# Designing a minibinder against a Corynebacterium DUF4406 protein

The target is a DUF4406 domain-containing protein from Corynebacterium.

Target sequence: MTQIAMYLAGPMTGIPEYNYPTFHAAANKFRAAGYTVLSPAEDEYESQLTAPLPENAEHKYDHYLRLGIEKLLKADAVHMLQGWQSSAGATLEHDIAQKLRLAITYEEPPAS

Starting binder: QEDFTLTRRELRALYVLAHERFVKTGDPKPARAFNEALRRAEDAESDEDEIDVSELVSDDPEFRRAFLRFLAAYRRRRRRRR

This is the structural model for those sequences.
Amino acid sequence: MTQIAMYLAGPMTGIPEYNYPTFHAAANKFRAAGYTVLSPAEDEYESQLTAPLPENAEHKYDHYLRLGIEKLLKADAVHMLQGWQSSAGATLEHDIAQKLRLAITYEEPPAS
Amino acid sequence: QEDFTLTRRELRALYVLAHERFVKTGDPKPARAFNEALRRAEDAESDEDEIDVSELVSDDPEFRRAFLRFLAAYRRRRRRRR
């Protein structure tokens, strides 16, 4: 496939609705511009993100991180959503993207 | 430089410029143009086949200047690779 696949990375845990509305808005914006978007908030794995927690919180965190890394490895580019610097998962994905030499872009904060 | 031809590899690399401009400005037109060119390039048999993108860059002199700068830098990096 010649189209650019773009992974969305950003904070999810500790935010209402796992920050899904932010991910969906970004995905819609980039798809309207012709990108293929890979989002941890979408596809059949989305139901796994809302599944009951495993026996401890560390297992659920590891599960989500693994799913995100799997999508990241399929991407040509990564777009970092606002607040990613405070997220251990997103920060790790950012480091991986740098080492894989993927194109990385960042959501601009609103003008003030 | 009235004719703008790119290899498929070059076109894919240049999406970053169109993408960054879209993220920064909110204007989807450069990104749409590049993604349309990539769609047309799907039929290219090799990453080295040339694709004419003159129509896609002709409407915006500022974007065209940024595009030419990016392409020149990209080609310089590729020549340094052994």

Every structure and outcome described here is a computed prediction, with no laboratory measurement behind it.

## Helix 1 and its neighbours

Step 1 combines Arg12→Tyr, Tyr15→Phe and Phe22→Ile in the binder's first helix. Arg12 bonds to the target's Thr2 backbone and Asp76, Tyr15 rests on target Ile4 and Ala77, and Phe22 covers target Lys29, Phe30, Ala33 and Tyr35. What do these changes do to predicted affinity?

Result: They lower it, and no reliable complex emerges. Losing a salt bridge or a broad ring could each be responsible.

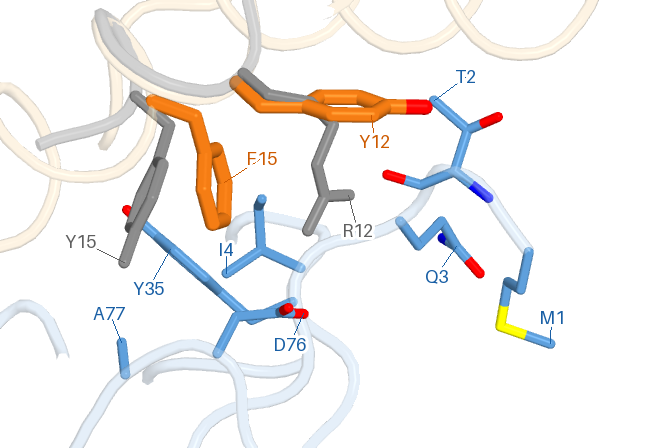
Tyr15→Phe and Arg12→Tyr overlaid on the parent's pose near target Thr2, Ile4, Asp76 and Ala77, with old side chains gray, new ones orange and target residues blue. These views use one predicted model apiece and draw its polar contacts as dashes; the discussion ignores those that don't recur across predictions.

Step 2 tries Ala18→Leu, at a helix 1 position that only grazes target Tyr35. Would that be an upgrade for modelled binding?

Result: No, a downgrade, with the binder's placement uncertain. There may be too little room for leucine.

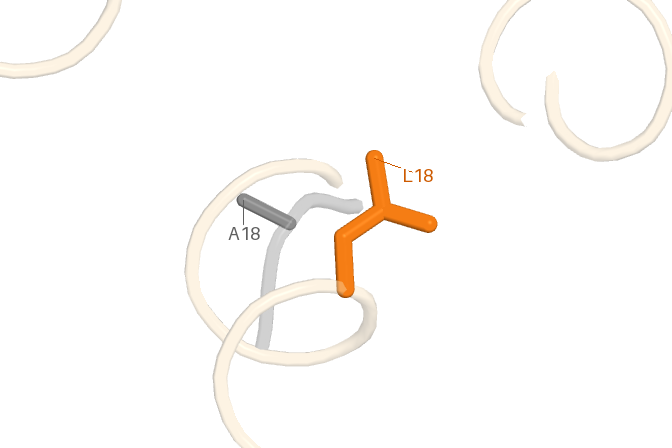
Ala18→Leu, with no target residue near enough to draw.

Step 3 makes Phe22→Tyr, adding a hydroxyl to the ring that lies over target Lys29, Phe30, Ala33 and Tyr35. Is the predicted effect on affinity positive, negative or null?

Result: Negative. No dependable pose is found, perhaps because this largely nonpolar patch cannot accommodate the hydroxyl or offer it a partner.

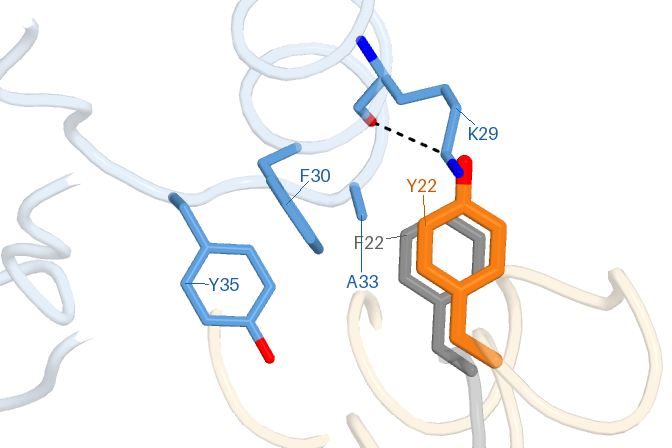
Phe22→Tyr beside target Lys29, Phe30, Ala33 and Tyr35.

Step 4 joins Arg8→Ser in helix 1 with Ala31→Tyr and Leu38→Arg in helix 2. The old residues brush target Thr2, meet target Tyr35 and lean on target Ile4, respectively. Is this variant a stronger predicted binder?

Result: No, it is weaker, and its docking is unresolved. Crowding at 31 or a charge against nonpolar target Ile4 might explain it.

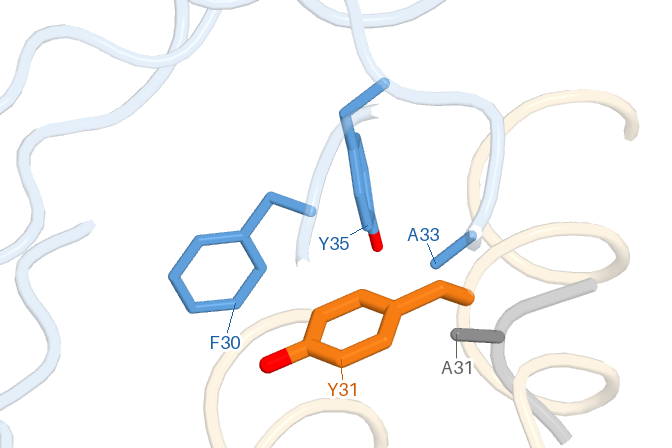
Ala31→Tyr near target Phe30, Ala33 and Tyr35.

Step 5 is Val16→Ala, shortening a helix 1 side chain that sits against target Ala103. What happens to computed affinity?

Result: It falls, and the binder has no convincing position. The target's alanine is small, so the binder probably needs valine's extra carbons to reach it.

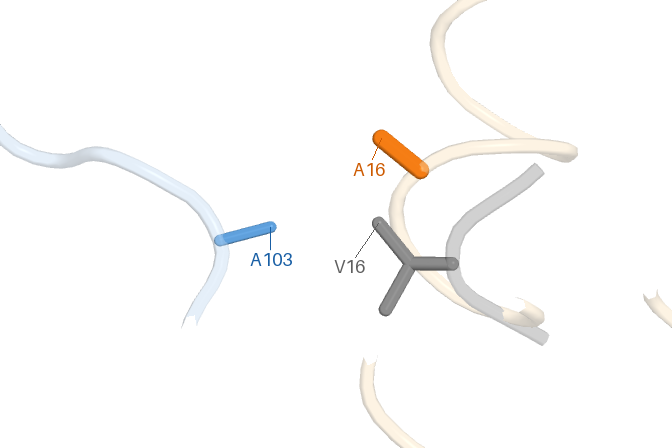
Val16→Ala superimposed on the parent's pose at target Ala103.

## Across the face of both helices

Step 6 brings Tyr15→His, His19→Val and Asn35→Asp. Tyr15 touches target Ile4 and Ala77. His19 nestles among target Met6, Phe30, Tyr35 and Thr105, hydrogen bonding to the last two, while binder Asn35 bonds to the target's Ala33 backbone. Would this improve predicted binding?

Result: No, it is a downgrade, without a trustworthy pose. Valine cannot make histidine's side-chain hydrogen bonds, though any of the changes could contribute.

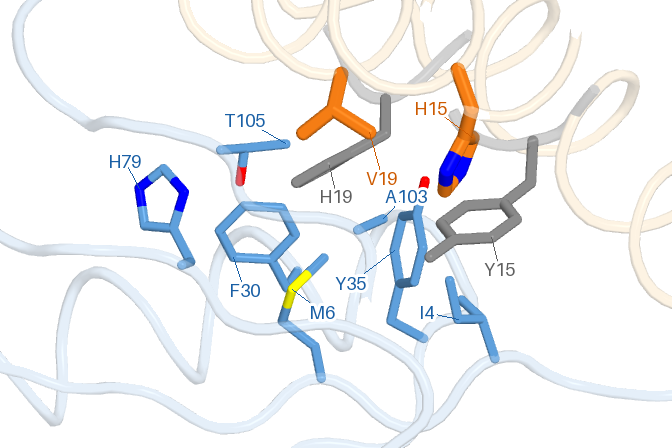
His19→Val and Tyr15→His among target Ile4, Met6, Phe30, Tyr35 and Thr105.

Step 7 pairs Phe22→Tyr, on the patch around target Phe30, with Leu38→Phe, where leucine contacts target Ile4. Is the modelled effect positive, negative or null?

Result: Negative, and the arrangement of the complex is unclear. Tyr22 is already unfavorable alone, so this says little about Phe38.

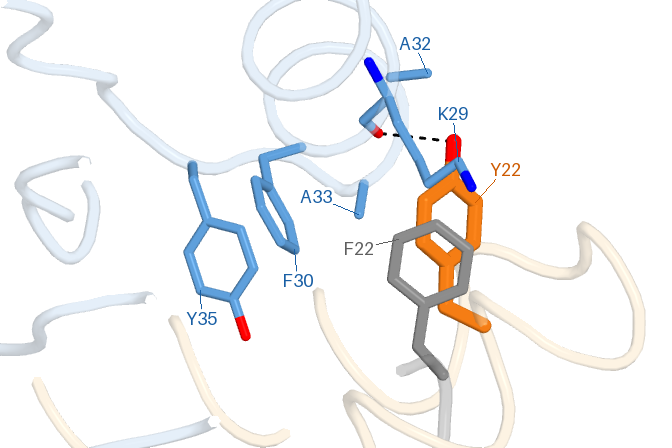
Phe22→Tyr near target Lys29, Phe30, Ala33 and Tyr35.

Step 8 combines Tyr15→Phe, Asn35→Asp and Glu42→Arg. Tyr15 lies on target Ile4 and Ala77, Asn35 meets target Ala33 and Gly34, and Glu42, in helix 2, rests against target Thr2. Is the variant predicted to bind more strongly?

Result: Yes, much more strongly, and it becomes the parent sequence. The binder shifts, bringing Phe15 onto target Ala103 and Asp35 onto target Ile4. Arg42 forms a salt bridge with target Asp76 and bonds to the target's Gln3 backbone.

Binder Arg12 now reaches target Arg101 and Ala103, while His19 gives up both hydrogen bonds and Val23 leaves target Phe30. Replacing a negative charge with a positive one near target Asp76 plausibly helps, but no variant isolates that change.

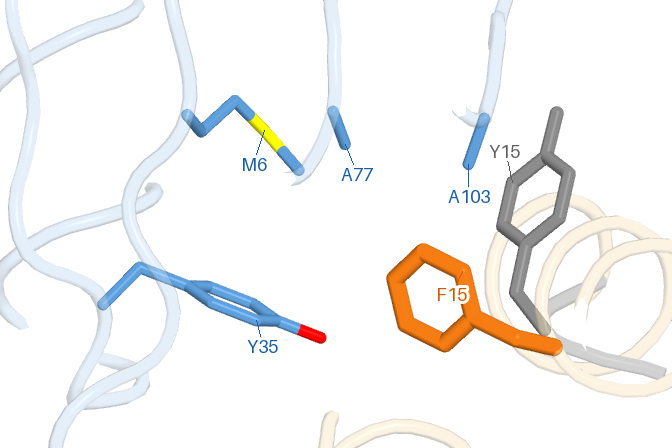
Tyr15→Phe, with the old binder laid onto the new pose, near target Met6, Tyr35, Ala77 and Ala103.

## The arginines facing the target's loops

Step 9 tries Arg12→Asp. The arginine lies along target Arg101, Leu102 and Ala103 and hydrogen bonds to the backbone of the first. What does the change do to predicted affinity?

Result: It lowers it sharply, leaving no credible pose. Aspartate might seem a natural partner for target Arg101, but the parent's contacts appear to depend on reach and hydrogen bond donation, which aspartate lacks.

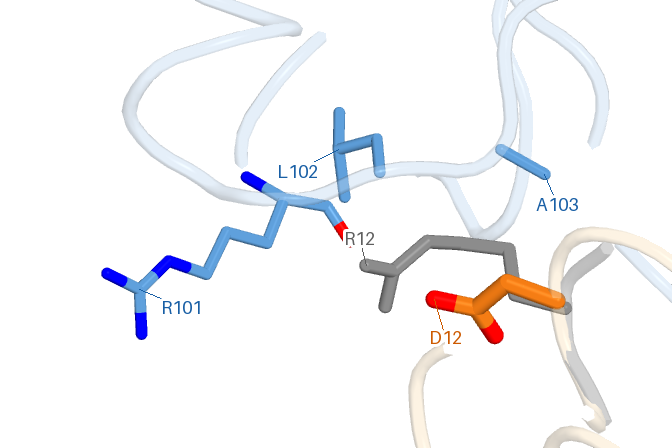
Arg12→Asp overlaid on the parent's pose beside target Arg101, Leu102 and Ala103.

Step 10 makes Arg39→Asn in helix 2, where the arginine touches target Thr2 and bonds to its backbone. Would that be an upgrade for computed binding?

Result: No, a large downgrade, and the binder cannot be placed reliably. Asparagine can donate hydrogen bonds but may be too short to do so here.

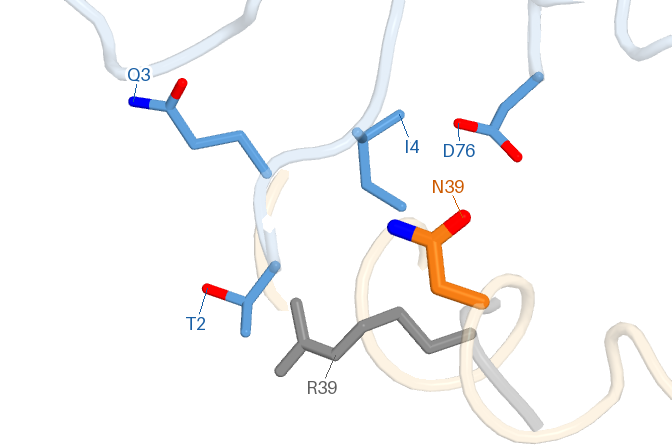
Arg39→Asn superimposed on the parent's pose near target Thr2, Gln3, Ile4 and Asp76.

Step 11 couples Arg32→Lys with Arg39→Gln. Binder Arg32, also in helix 2, bonds to the target's Ala33 backbone and lies over target Gly34 and Tyr35, while Arg39 holds target Thr2. Is the predicted effect positive, negative or null?

Result: Negative. Lys32 keeps the packing and bonds to target Gly34 instead, and Gln39 preserves the bond to target Thr2. Such similar contacts do not explain the decline.

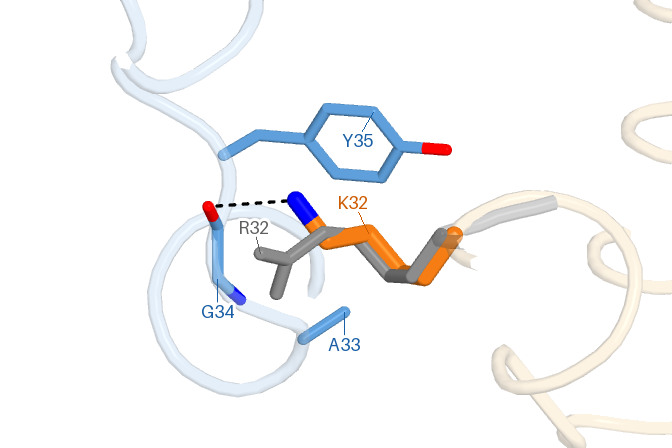
Arg32→Lys beside target Ala33, Gly34 and Tyr35.

Step 12 introduces Arg32→Ala, Asp35→Asn and Val53→Ala. Arg32 spans target Ala33 to Tyr35, Asp35 touches target Ile4, and Val53 sits in a binder loop with no lasting target contact. Is this a stronger binder in the model?

Result: No, it is far weaker, with no settled pose. Stripping away Arg32's bond and packing is a likely cause, although the other changes may share the blame.

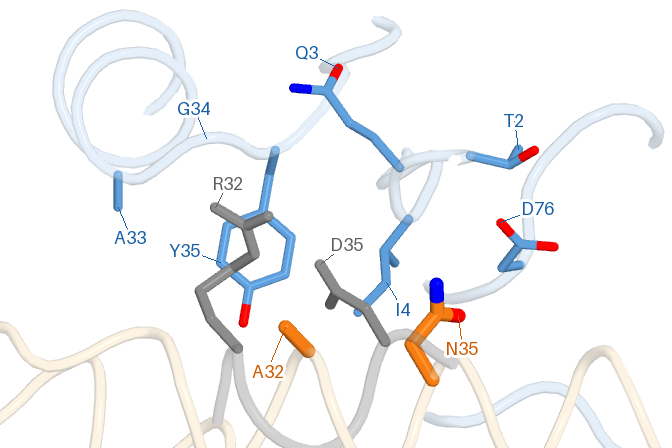
Arg32→Ala and Asp35→Asn near target Ile4, Ala33, Gly34 and Tyr35.

## Around the target's C-terminal strand

Step 13 is Glu20→Gln, at a helix 1 position that contacts target Pro109. What does it do to modelled affinity?

Result: It raises it greatly, giving a new parent sequence. Gln20 packs against target Thr105 and bonds to the target's Tyr106 backbone. Binder Val23 also gains a backbone hydrogen bond to target Lys29 and contact with target His79. The neutral amide, which can both donate and accept hydrogen bonds, probably suits the strand's edge better than a carboxylate.

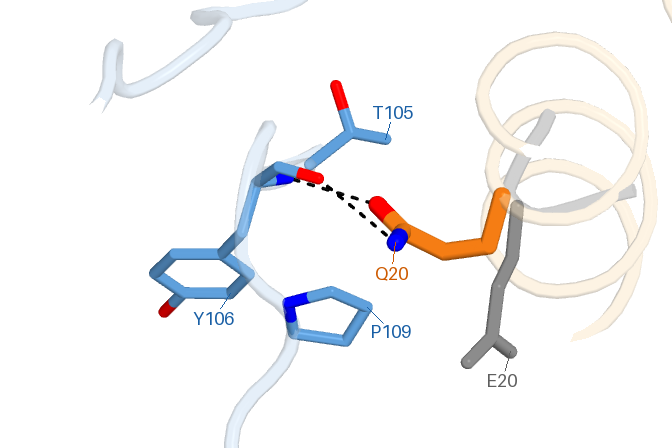
Glu20→Gln beside target Thr105, Tyr106 and Pro109.

Step 14 combines Leu14→Ala, Val16→Ala and Ala31→Leu. Leu14, in helix 1, has no persistent target contact, Val16 meets target Ala103, and Ala31 skims target Tyr35. Would these be an upgrade for predicted binding?

Result: No, a steep downgrade, with the docking left in doubt. Ala16 is unfavorable alone in step 5, and the other changes might disturb the binder's own packing.

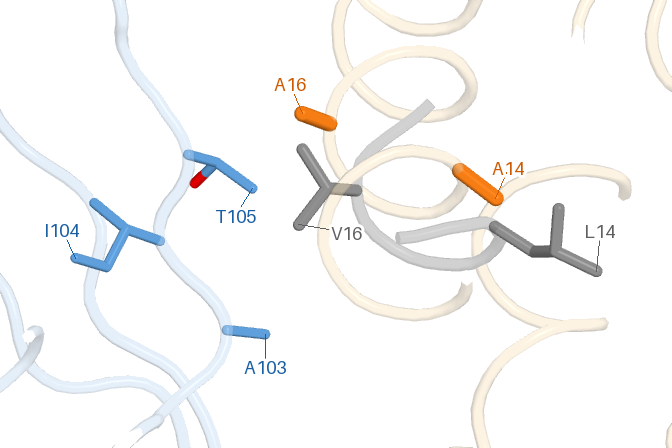
Val16→Ala and Leu14→Ala near target Ala103, Ile104 and Thr105.

Step 15 pairs Pro28→Glu with Leu38→Tyr. Pro28, in the loop between helices 1 and 2, touches target Ala33, and Leu38 rests on target Ile4. Is the computed effect positive, negative or null?

Result: Positive, and both changes enter the parent sequence. Glu28 keeps the proline's contact, while Tyr38 packs against target Asp76 and Ala103 and bonds to both backbones. Binder Arg32 adds a bond to the target's Gly34 backbone.

These gains apparently outweigh His19 losing contact with target Met6, Phe30 and Thr105, and binder Arg8 approaching the like charge of target Arg101. Tyrosine's hydroxyl is a plausible source of the benefit, but it is not tested alone.

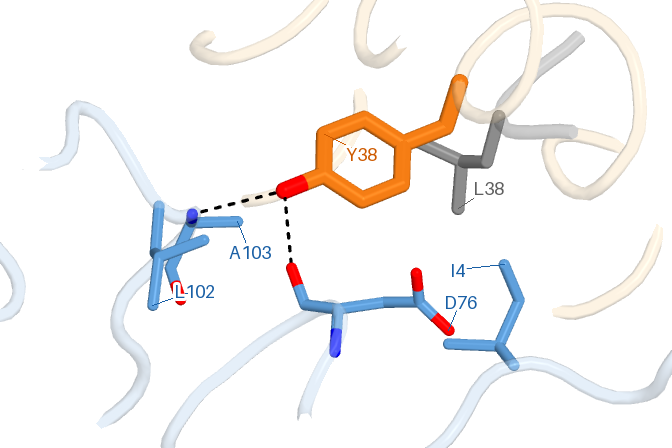
Leu38→Tyr among target Ile4, Asp76, Leu102 and Ala103.

Step 16 tries Gln20→His, where glutamine touches target Thr105 and bonds to the target's Tyr106 backbone. Is the variant a stronger predicted binder?

Result: No, it binds about as well, so Gln20 stays. His20 keeps both interactions and adds packing on target Tyr106 and Pro109, while binder Phe15 picks up target Ala77. The shared hydrogen bond seems to matter more than the added surface.

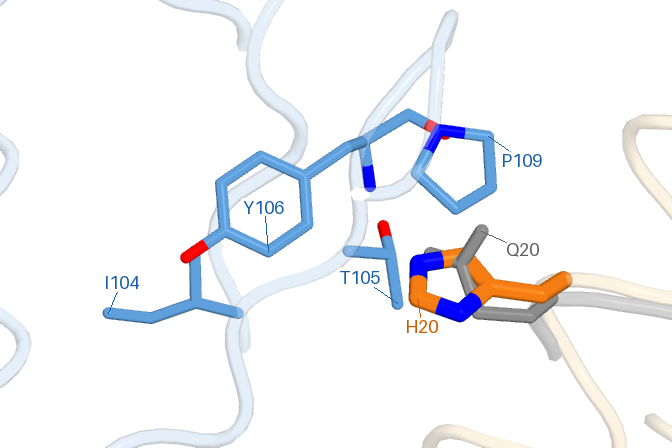
Gln20→His beside target Ile104, Thr105, Tyr106 and Pro109.

## The Arg101 loop and the Phe30 helix

Step 17 makes Arg8→Lys, Glu28→Asn and Arg39→Asp. Arg8 sits close to target Arg101, Glu28 touches target Ala33, and Arg39 bonds to the target's Thr2 backbone. What happens to predicted affinity?

Result: It drops. Lys8 has no regular target contact and Asn28 gains a bond to the target's Ala33 backbone, but Asp39 touches target Thr2 without bonding. That lost bond may be the cost, consistent with the short asparagine in step 10.

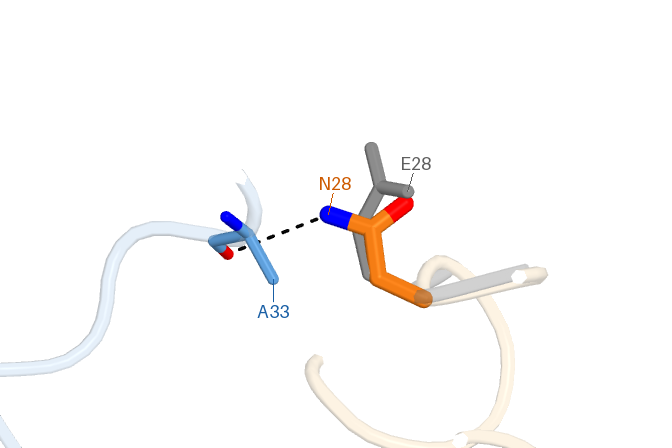
Glu28→Asn beside target Ala33.

Step 18 applies Arg12→Asp to the current parent sequence, where the arginine still bonds to the target's Arg101 backbone and packs from there to Ala103. Would it improve modelled binding in this setting?

Result: No, it is a downgrade. Asp12 hardly reaches target Arg101, and binder Arg8 takes over the backbone bond. That substitution may help explain why the loss is milder than in step 9.

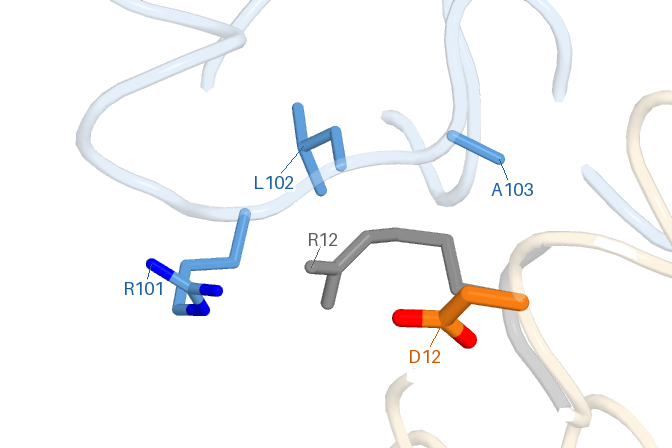
Arg12→Asp beside target Arg101, Leu102 and Ala103.

Step 19 is Phe22→Val, replacing the ring that covers target Lys29, Phe30 and Ala33. Is the predicted effect on affinity positive, negative or null?

Result: Strongly negative. Val22 keeps no stable contact with the target. Taken with the tyrosine and isoleucine variants, this suggests that the patch needs a side chain that is both broad and nonpolar.

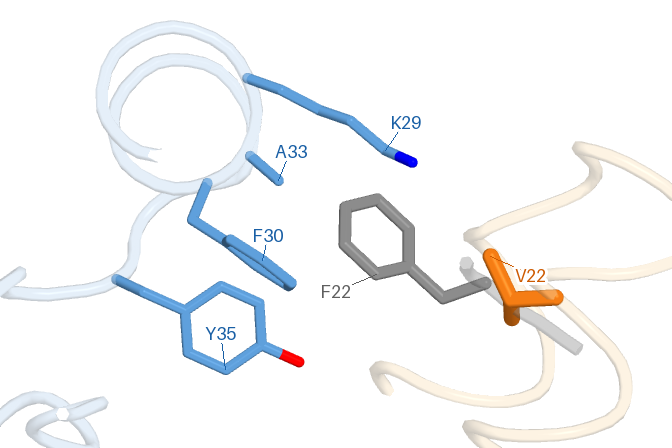
Phe22→Val near target Lys29, Phe30, Ala33 and Tyr35.

## The whole interface

The best design is the parent sequence from step 15, carrying Tyr15→Phe, Glu20→Gln, Pro28→Glu, Asn35→Asp, Leu38→Tyr and Glu42→Arg. It is predicted to bind far better than the starting binder, with a confidently modelled interface.

Final binder: QEDFTLTRRELRALFVLAHQRFVKTGDEKPARAFDEAYRRARDAESDEDEIDVSELVSDDPEFRRAFLRFLAAYRRRRRRRR

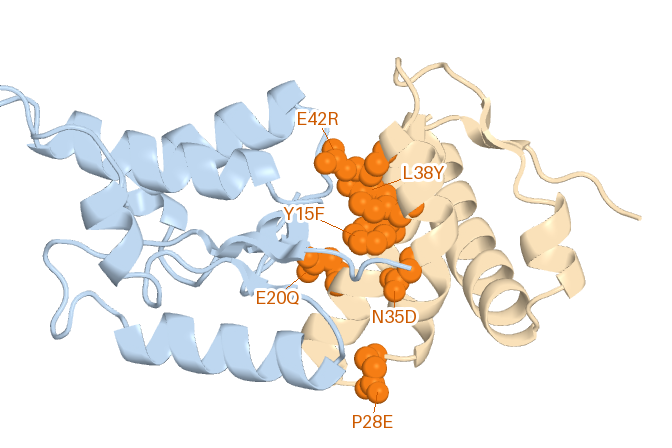
The final complex, with the target pale blue, the binder pale orange and side chains that differ from the start as orange spheres.

The predictions favor nonpolar packing surrounded by hydrogen bonds to the target's backbone. On binder helix 1, that means Phe22 over target Lys29, Phe30 and Ala33, and Val16 against target Ala103, with Phe15 alongside. Arg12 reaches the target's Arg101 backbone, and glutamine or histidine at 20 bonds to the target's Tyr106 backbone.

On helix 2, they favor long hydrogen bond donors: Arg32 for target Ala33 and Gly34, Arg39 for target Thr2, and Tyr38 and Arg42 around target Asp76. Support for positions 15, 32, 38 and 42 comes only from combined changes.

The predictions argue against shrinking 16 or 22, adding a hydroxyl at 22, enlarging Ala18, keeping glutamate at 20, and replacing Arg12 or Arg39 with short side chains.